Mutating a nanobody against a RelE/ParE family toxin

The starting design is a 119-residue nanobody that sits against a helix and neighbouring strands of its target, a bacterial RelE/ParE family toxin from a type II toxin-antitoxin system. All structures and binding outcomes here are computed, not measured.

Target sequence: MTKLLIVIETPTFLKDVKRAGLDEEERRSLINFLAANPTAGVIMEGTGGVRKVRFAGEGTGMSGGYRVVYYFHDMGIPLFVMALFAKNEKANLTPAERNELREIMPRIVKAYKEGISHGKR

Starting nanobody sequence: EVQLVESGGGLVQAGGSLRLSCAASGFTVSTYIMGWYRQAPGKQRVVVASILSGGLKYYPDSVKGRFTISRDNAKNTVYLQMNSLKPEDTAVYYCAKIELARGYLEIHWGQGTQVTVSS

Folding the sequences together gives this model.
């Protein structure tokens, strides 16, 4: 196992982590899970490839569970962790939020690919 | 040396139950992501349960409510309780340890145990 999937944590996700009270160990464990299982989440309709994955807590000494919203295109592009919701928070993205992601994500992918290409002449 | 030894597989009728065990040595199961994966003939290996180091659990929709991952830290063992088994659950089941080692993500696999669900 030598291929490393790059994971980018967005500023919004980092704020969600603090709001939900997720500690550093839990955050790292979630990120490592996504890197190992990038297709575990189900694609959210109308988003152009954004996925949602749910985690359940045990109820003792643990958080009650989380939903993580992320974008995964393929192994050649970073996985983008977009949002996190605790069990008692927002259940789904709004239609407006879904449309915004659908429009923004292809541009982010294009910019990343162009950044790689510009490093070579 | 990391070792993962699965047991508990076998032949079972649809609607039945099995409990898989993964005895771990060389590391402490509670400090890593542990998982169960399965591979049906001609298909890719896919996750069917994970327990994260903090105790959060993941299940895909195909097994949610029927499969339960748990761990016994005193025995350094991870379990998969499989209830209401269906023929489509037939596969080789692998225990996995997931870690970040020296800048790469590593997955350590057990040898696998066959589960066959007959109708």
């Amino acid at each position: 196992m030598t291929k490393l999937l790059i994971v980018i944590e967005t500023p919004t996700f980092l704020k969600d982590v603090k709001r939900a009270g997720l500690d550093e160990e839990e955050r790292r464990s979630l990120i490592n899970f996504l890197a190992a299982n990038p297709t575990a989440g189900v694609i959210m309709e109308g988003t152009g490839g954004v996925r949602k994955v749910r985690f359940a807590g045990e109820g003792t000494g643990m958080s009650g569970g989380y939903r993580v919203v992320y974008y995964f295109h393929d192994m050649g592009i970073p996985l983008f962790v977009m949002a996190l919701f605790a069990k008692n928070e927002k259940a789904n993205l709004t239609p407006a939020e879904r449309n915004e992601l659908r429009e923004i994500m292809p541009r982010i992918v294009k910019a990343y690919k162009e950044g790689i290409s510009h490093g070579k002449r | 040396e990391v070792q993962l030894v699965e047991s508990g597989g076998g032949l079972v009728q649809a609607g039945g139950s099995l409990r898989l065990s993964c005895a771990a040595s060389g590391f402490t199961v509670s400090t890593y992501i542990m998982g169960w994966y399965r591979q049906a003939p001609g298909k890719q290996r896919v996750v069917v349960a994970s327990i994260l180091s903090g105790g959060l659990k993941y299940y895909p929709d195909s097994v949610k409510g029927r499969f339960t991952i748990s761990r016994d830290n005193a025995k350094n063992t991870v379990y998969l309780q499989m209830n209401s088994l269906k023929p489509e659950d037939t596969a080789v089941y692998y225990c996995a340890k997931i870690e970040l080692a020296r800048g790469y993500l590593e997955i350590h696999w057990g040898q696998g145990t066959q589960v066959t669900v007959s109708s």

Numbering runs sequentially along each chain, without an antibody scheme. In the binder, I33 of CDR1 lies against target helix residues S29, N32 and F33, and framework Y37 hydrogen-bonds to target N37. From CDR2, S50, L52, L56 and Y58 cover a largely hydrophobic target patch that includes L30, F33, V53, F55 and Y66, while K57 forms a salt bridge with target E58. From CDR3, I98 and L105 meet the end of the helix around target A36.

What happens when Y104L replaces a CDR3 tyrosine with leucine? The variant scores below the starting design, which remains the working design. The tyrosine only grazes target M1 and L4, and with leucine the binder cannot be placed reliably. Such faint contacts do not explain the drop.

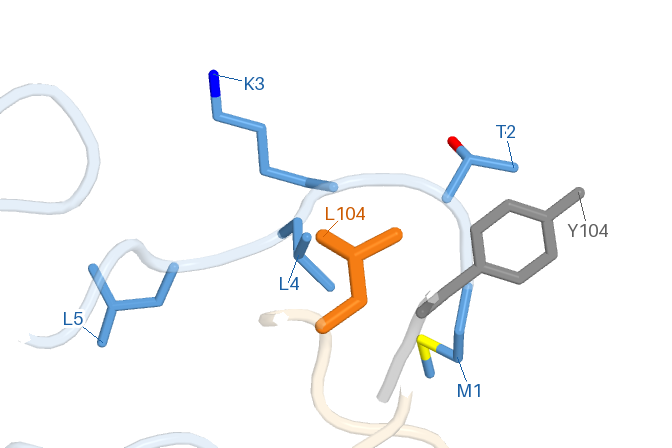
Y104L is overlaid on the earlier design's pose near target M1 to L5, with the old side chain gray, the new one orange and the target's residues blue. Dashes in these pictures mark polar contacts in a single prediction; the text counts only contacts that most of the models share.

How does E106I, also in CDR3, compare? It is predicted to bind more weakly and is set aside. The glutamate has no lasting contact with the target, and the variant has no dependable pose. A charged side chain becomes a greasy one, but no lost contact accounts for the result.

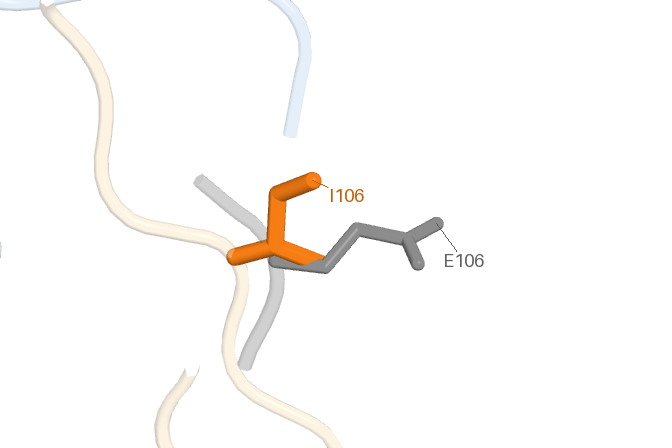
E106I is overlaid on the earlier design's pose, with no target residue near enough to draw.

What comes of pairing G54F in CDR2 with Y104P in CDR3? The pair is superior by the score and enters the working design. Where glycine makes no persistent contact, phenylalanine rests on target E26, S29 and L30. The proline just brushes target L4, and the pose shifts. Covering more of the helix may help, as may stiffening CDR3, but neither mutation can be credited alone.

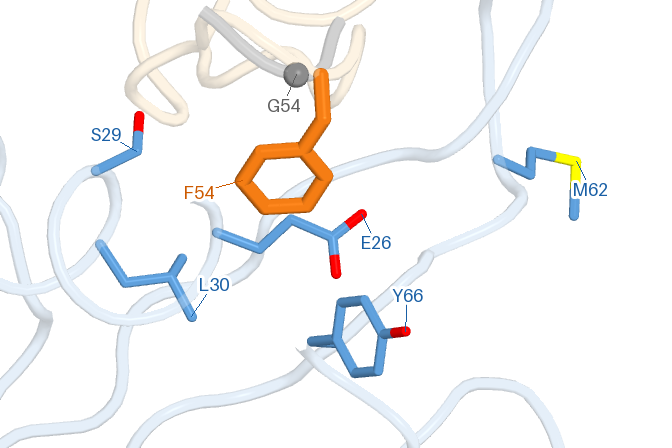
G54F is shown with target E26, S29, L30, M62 and Y66.

Suppose L56R in CDR2 joins I98Y and L105H in CDR3: what follows? Predicted binding is far weaker, and none is kept. Beforehand, binder L56 lies on target F55 and Y66, I98 on target A36, and L105 on target N32, A35 and A36. Afterward no reliable pose emerges. Charged or more polar groups plausibly suit these mostly nonpolar surfaces poorly, though the blame cannot be divided.

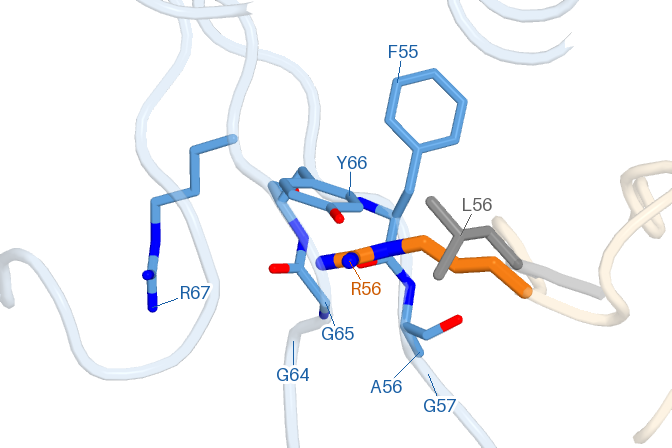
L56R is overlaid on the earlier design's pose near target F55, A56, Y66 and R67.

How does the binder fare with S50I in CDR2 and L100M in CDR3? It scores far below the working design, so both are dropped. Binder S50 sits against target F33 and binder L100 against target N32, whereas the variant's placement is uncertain. A branched isoleucine may crowd a space that fits serine, but the methionine could also contribute.

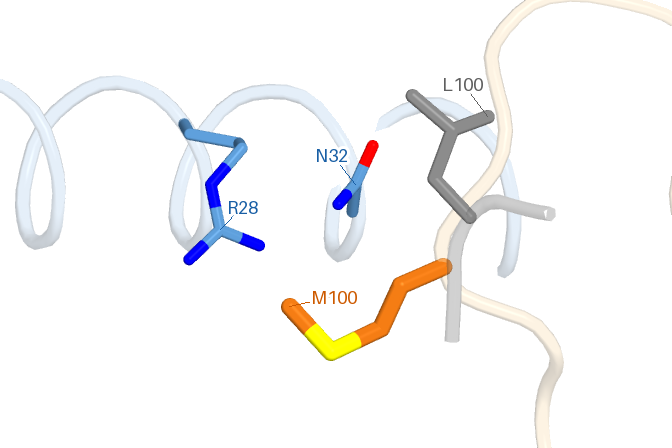
L100M appears beside target R28 and N32.

What does P104L do in CDR3? It is predicted to be helpful and is carried forward. The proline only skims target L4, and leucine has no consistent target contact, so contacts do not explain the gain. Leucine restores a backbone NH and frees the loop from proline's ring, which may matter. Since leucine scores below tyrosine in the starting design, its value seems to depend on what it replaces and what surrounds it.

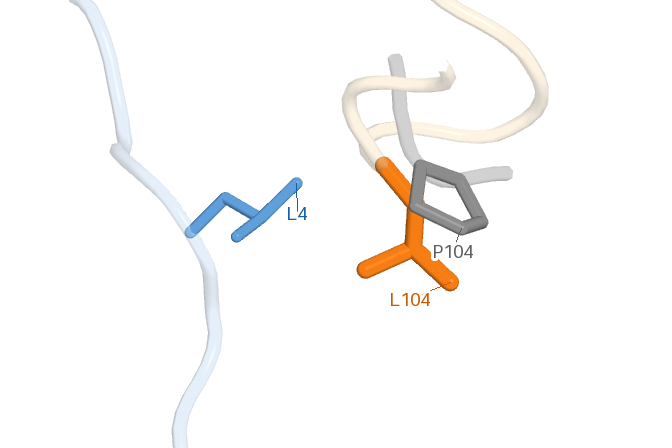
P104L is shown next to target L4.

What is the effect of I33V, which shortens a CDR1 side chain by one carbon? The variant is predicted to bind far more tightly and becomes the working design. Valine keeps isoleucine's contacts with target S29 and F33 but gives up target N32. Elsewhere, binder I98 now reaches that asparagine, binder L100 meets target A35, and binder G103 forms a backbone-to-backbone hydrogen bond with target L5. A reasonable inference is that the smaller side chain lets the nanobody settle against the helix, bringing CDR3 alongside the target's N-terminal strand.

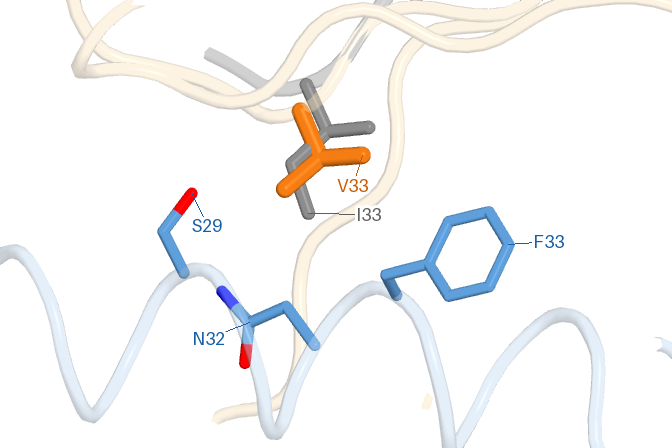
I33V is shown with target S29, N32 and F33.

Where does S53A in CDR2, together with L100R in CDR3, leave the design? It scores about the same, and the working design stands. Alanine loses serine's side-chain hydrogen bond to target S29 but retains the backbone one. Arginine exchanges leucine's contact with target A35 for contacts with target V7 and N32 and a hydrogen bond to the backbone of target L5. Binder E106 also leaves target T2, so gains and losses may cancel.

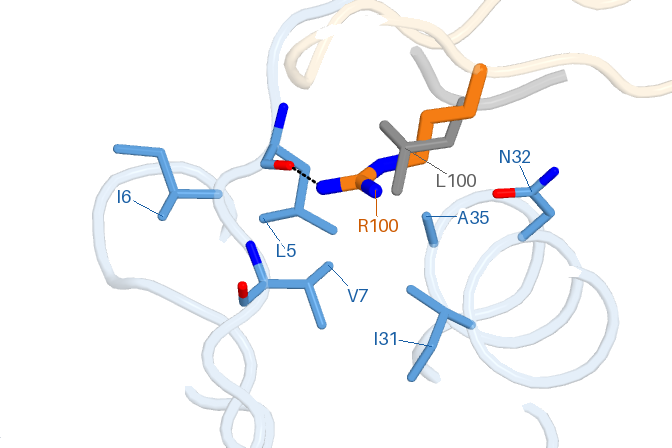
L100R is shown among target L5, V7, I31, N32 and A35.

And what of S53A by itself? It is predicted to be harmless, with no clear gain, and is not adopted. The backbone hydrogen bond to target S29 survives, and alanine touches target E25. Binder F54 gains target D23 and loses target S29, binder L56 leaves target F55, and binder K64 moves away from the similarly charged target R54. The serine hydroxyl appears dispensable, which suggests that L100R is roughly neutral in the preceding pair too.

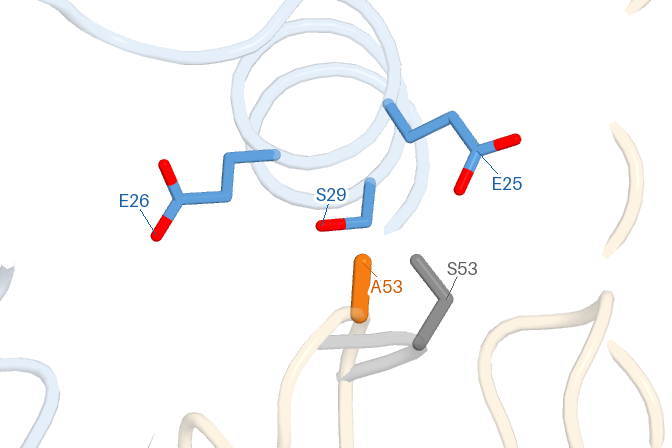
S53A is shown with target E25, E26 and S29.

How do G103I, L104Q and I107M, all in CDR3, perform together? They are far inferior by the score and are discarded. Binder G103 and I107 make backbone-to-backbone hydrogen bonds with target L5 and M1 respectively, and both bonds disappear. Instead, the new isoleucine leans on target L4, glutamine adds target L4 to leucine's contact with target T2, and methionine scarcely reaches target A36. Binder E106 loses target T2. The new side-chain contacts probably cannot make up for the lost backbone pairing.

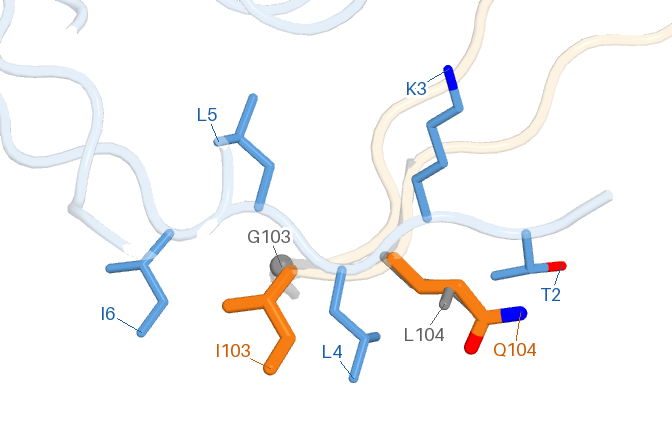
G103I and L104Q are shown along target T2 to I6.

What results from F54G in CDR2 combined with L100R and L105V in CDR3? This variant scores above the working design and replaces it. Returning to glycine gives up the ring's packing against target E26 and S29. Arginine again leaves target A35 to bond with the backbone of target L5 and lie along V7 and N32. Valine preserves leucine's backbone pairing with target K3 and its contacts with target A35 and A36, and also packs against K3.

Nearby, binder S53 gains target E25 and binder L104 gains target L4, while binder E106 loses target T2. Valine favors extended strands and may suit this paired stretch, but its share of the gain is not isolated.

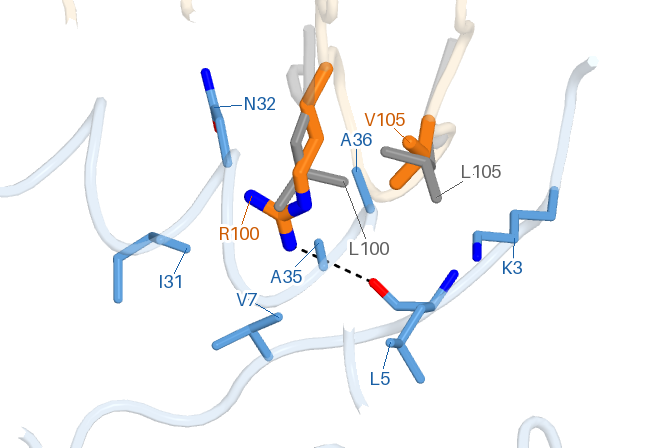
L105V and L100R are shown with target K3, L5, V7, N32, A35 and A36.

What if S53G and G55L in CDR2 accompany I98F in CDR3? The combination is predicted to be harmful and is left behind. Glycine holds target S29 through its backbone but lacks serine's contact with target E25. Leucine, like the glycine it replaces, makes only glancing contact around target A56 and E58, and phenylalanine meets target A36 as isoleucine does. Binder V33 loses target F33, and binder L56 slides from target F55 to E26 and L30. Poorer coverage of the target's aromatic patch may explain the decline.

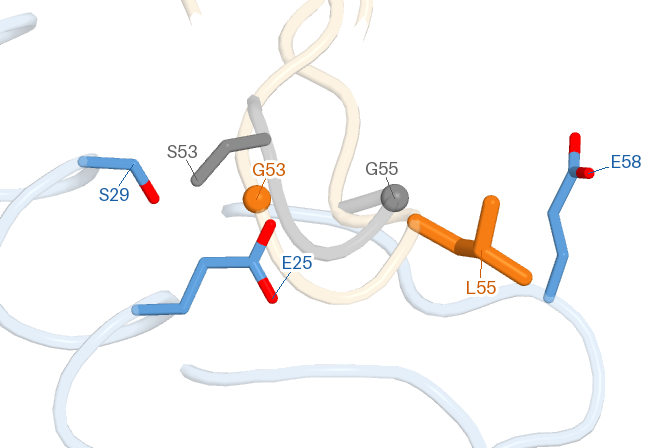
S53G and G55L are shown near target E25, S29 and E58.

How does R100W in CDR3 turn out? It is predicted to bind far more weakly, so arginine stays. Tryptophan touches target V7, R28 and I31 and makes a backbone hydrogen bond to target N32, but arginine's bond to the backbone of target L5 is gone. Binder Y58 also loses its bond to the backbone of target A40. Binder E106 regains target T2 and binder K64 moves away from target R54, evidently without compensating. Because leucine serves here in earlier designs without the L5 bond, the rigid ring's bulk is a likely part of the problem.

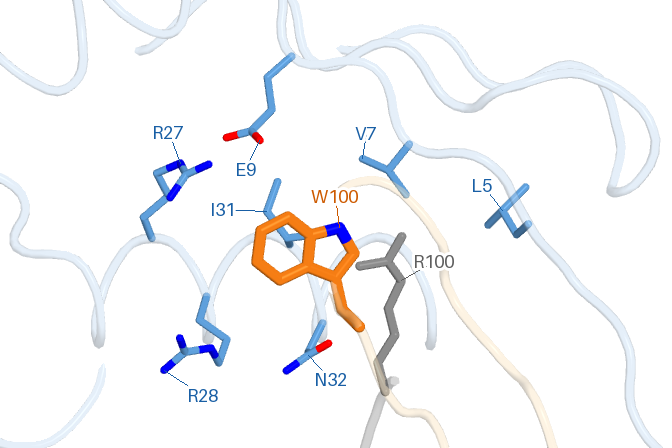
R100W is shown among target L5, V7, R28, I31 and N32.

What does the CDR2 mutation Y58E bring? The variant falls far below the working design by the score and is rejected. Tyrosine nestles against target F33, A40, V53 and F55 and hydrogen-bonds to the backbone of A40. Glutamate keeps no stable target contact, and the binder takes a different pose. This hydrophobic site probably suits a ring with a polar tip, whereas burying a carboxylate there would be costly.

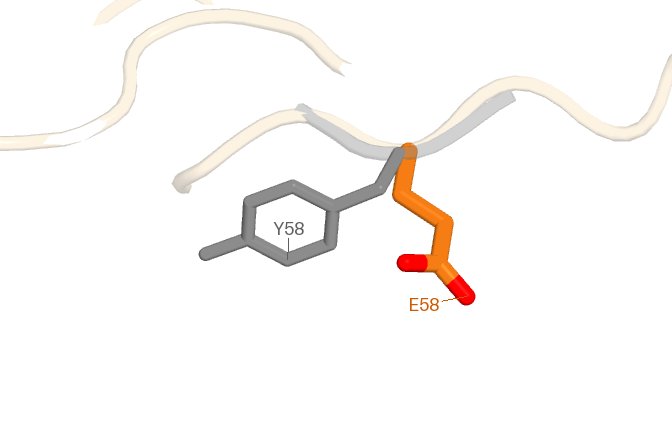
Y58E is shown with the old binder overlaid on the new pose and no target residue near enough to draw.

How do I98V and E106P in CDR3 compare with the working design? They are inferior by the score, and neither is retained. Valine keeps isoleucine's contact with target A36 and adds target N32, while proline rests on target T2, which glutamate only brushes. These contacts do not explain the loss. Proline may strain the backbone between binder V105 and I107, both paired with the target, but it is not tested alone.

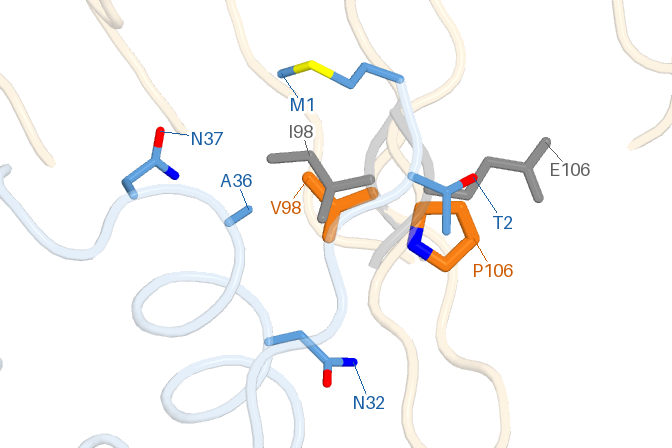
I98V and E106P are shown with target M1, T2, N32, A36 and N37.

What happens when V105L and E106I are made together in CDR3? Predicted binding is essentially unchanged, and the working design stays. Leucine maintains the backbone bond with target K3 and the contacts with target A35 and A36. Isoleucine, like glutamate, hardly reaches target M1 and T2. Binder R100 loses target V7 and binder G103 loses its bond to target L5, with no evident net cost. E106I, predicted to be harmful in the starting design, is tolerated in this company.

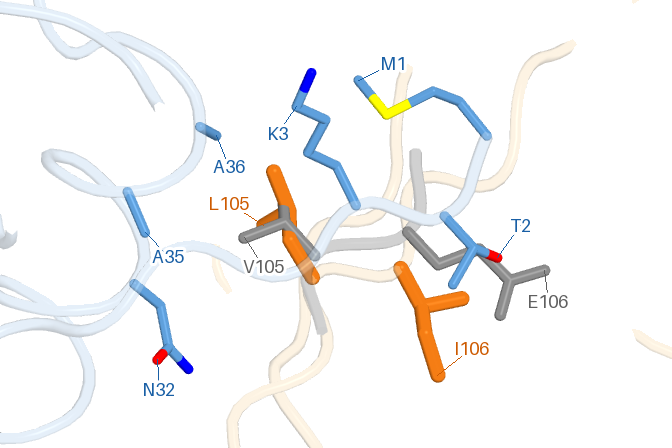
V105L and E106I are shown near target M1, T2, K3, A35 and A36.

How does S53A in CDR2 behave now that the neighbouring position 54 is glycine? It scores level with the working design, which keeps its serine. Both residues touch target E25, and a backbone hydrogen bond to target S29 takes the place of the side-chain one. Again the hydroxyl seems optional.

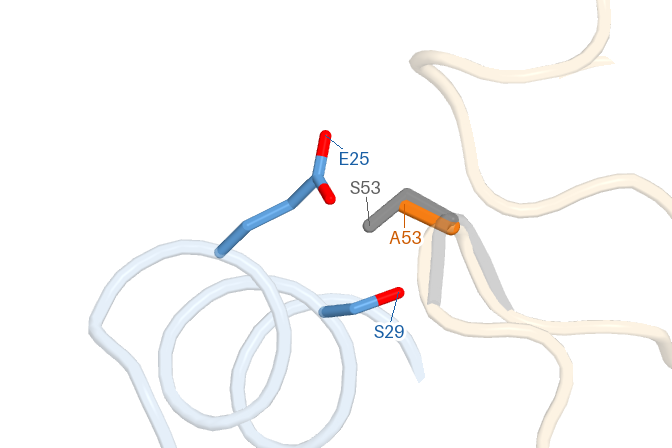
S53A appears beside target E25 and S29.

What is the outcome of L56I in CDR2 with R100L and I107V in CDR3? The set is predicted to be very harmful and is not taken up. Isoleucine still covers target F55 and Y66 and adds target A56. Leucine gives up arginine's bond to target L5 and its packing along V7 and N32, merely skimming target I31 and N32. Valine keeps the backbone bond to target M1 but no longer packs against it. A looser CDR3 is a plausible cause, though L100 is tolerated in earlier designs and cannot take the blame alone.

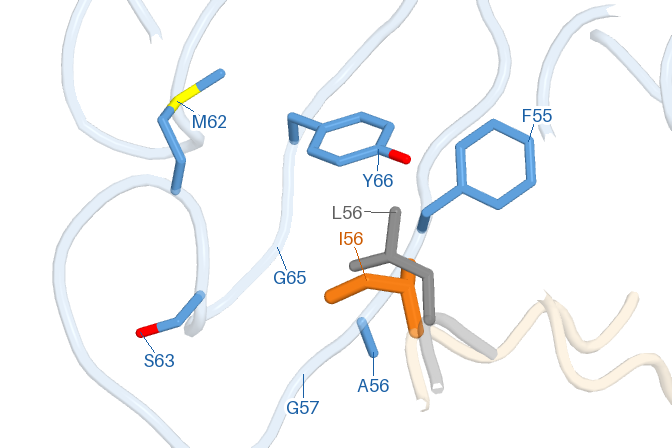
L56I is shown with target F55, A56, G57 and Y66.

What follows from G54H in CDR2 plus R100T and E106M in CDR3? The variant scores far below the working design and is set aside. Histidine hydrogen-bonds to target E58, whereas glycine only grazes target E26. Threonine bonds to target N32 but lacks arginine's reach to target L5 and V7, and methionine settles on target T2 and L4. The pose shifts: binder V33 trades target S29 and F33 for N32, binder Y37 switches its hydrogen bond from target N37 to the backbone of A36, and binder S50 bonds to target N37. The new polar contacts seem a poor exchange for the earlier seating on the helix.

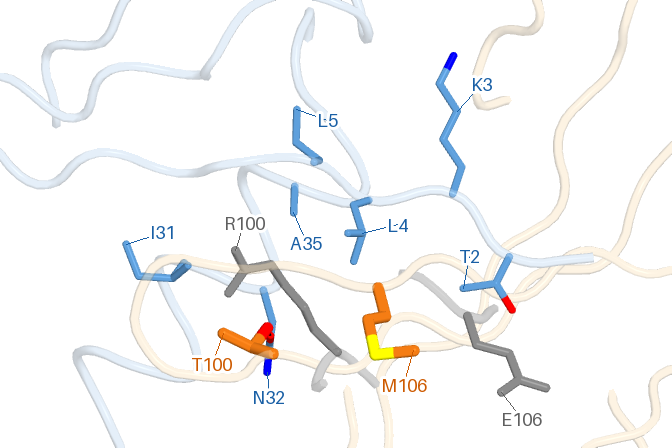
R100T and E106M are shown with target T2, L4, L5, I31 and N32.

The best design overall is the one reached through F54G, L100R and L105V. It differs from the start by I33V, L100R, Y104L and L105V, has a confidently modelled interface, and is predicted to bind far more tightly than the starting design.

Final nanobody sequence: EVQLVESGGGLVQAGGSLRLSCAASGFTVSTYVMGWYRQAPGKQRVVVASILSGGLKYYPDSVKGRFTISRDNAKNTVYLQMNSLKPEDTAVYYCAKIERARGLVEIHWGQGTQVTVSS

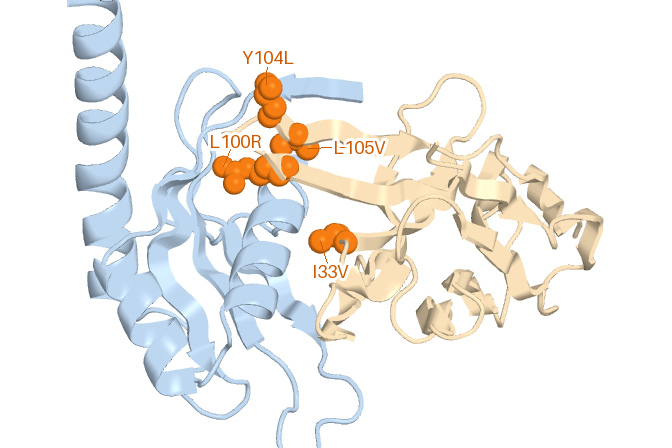
The whole final complex is shown with the target pale blue, the binder pale orange and the side chains that differ from the start as orange spheres.

Against this target, the predictions favor a binder whose CDR2 covers the hydrophobic patch around target F33 and F55. The clearest case is tyrosine at binder position 58, accompanied by leucines at 52 and 56 and a small serine at 50. At binder position 33, valine is strongly favored over isoleucine, while position 53 accepts serine or alanine. Binder Y37 and K57 supply polar contacts to target N37 and E58, although they, like L52, are never varied.

The predictions also favor a CDR3 that pairs its backbone with the target's N-terminal stretch, through binder G103, V105 and I107 opposite target L5, K3 and M1. Aliphatic side chains at binder positions 98 and 105 suit the alanines ending the target helix, with valine or leucine acceptable at 105. A long, flexible arginine at binder position 100 spans from target N32 to the backbone of L5, though its benefit alone is unproven.

The clearest things to avoid in the binder are glutamate at 58 and tryptophan at 100. With less certainty, because the mutations come in groups, the predictions also disfavor added bulk at 50, charged or more polar residues at 56, 98 and 105, and changes that undo the backbone pairing at both 103 and 107.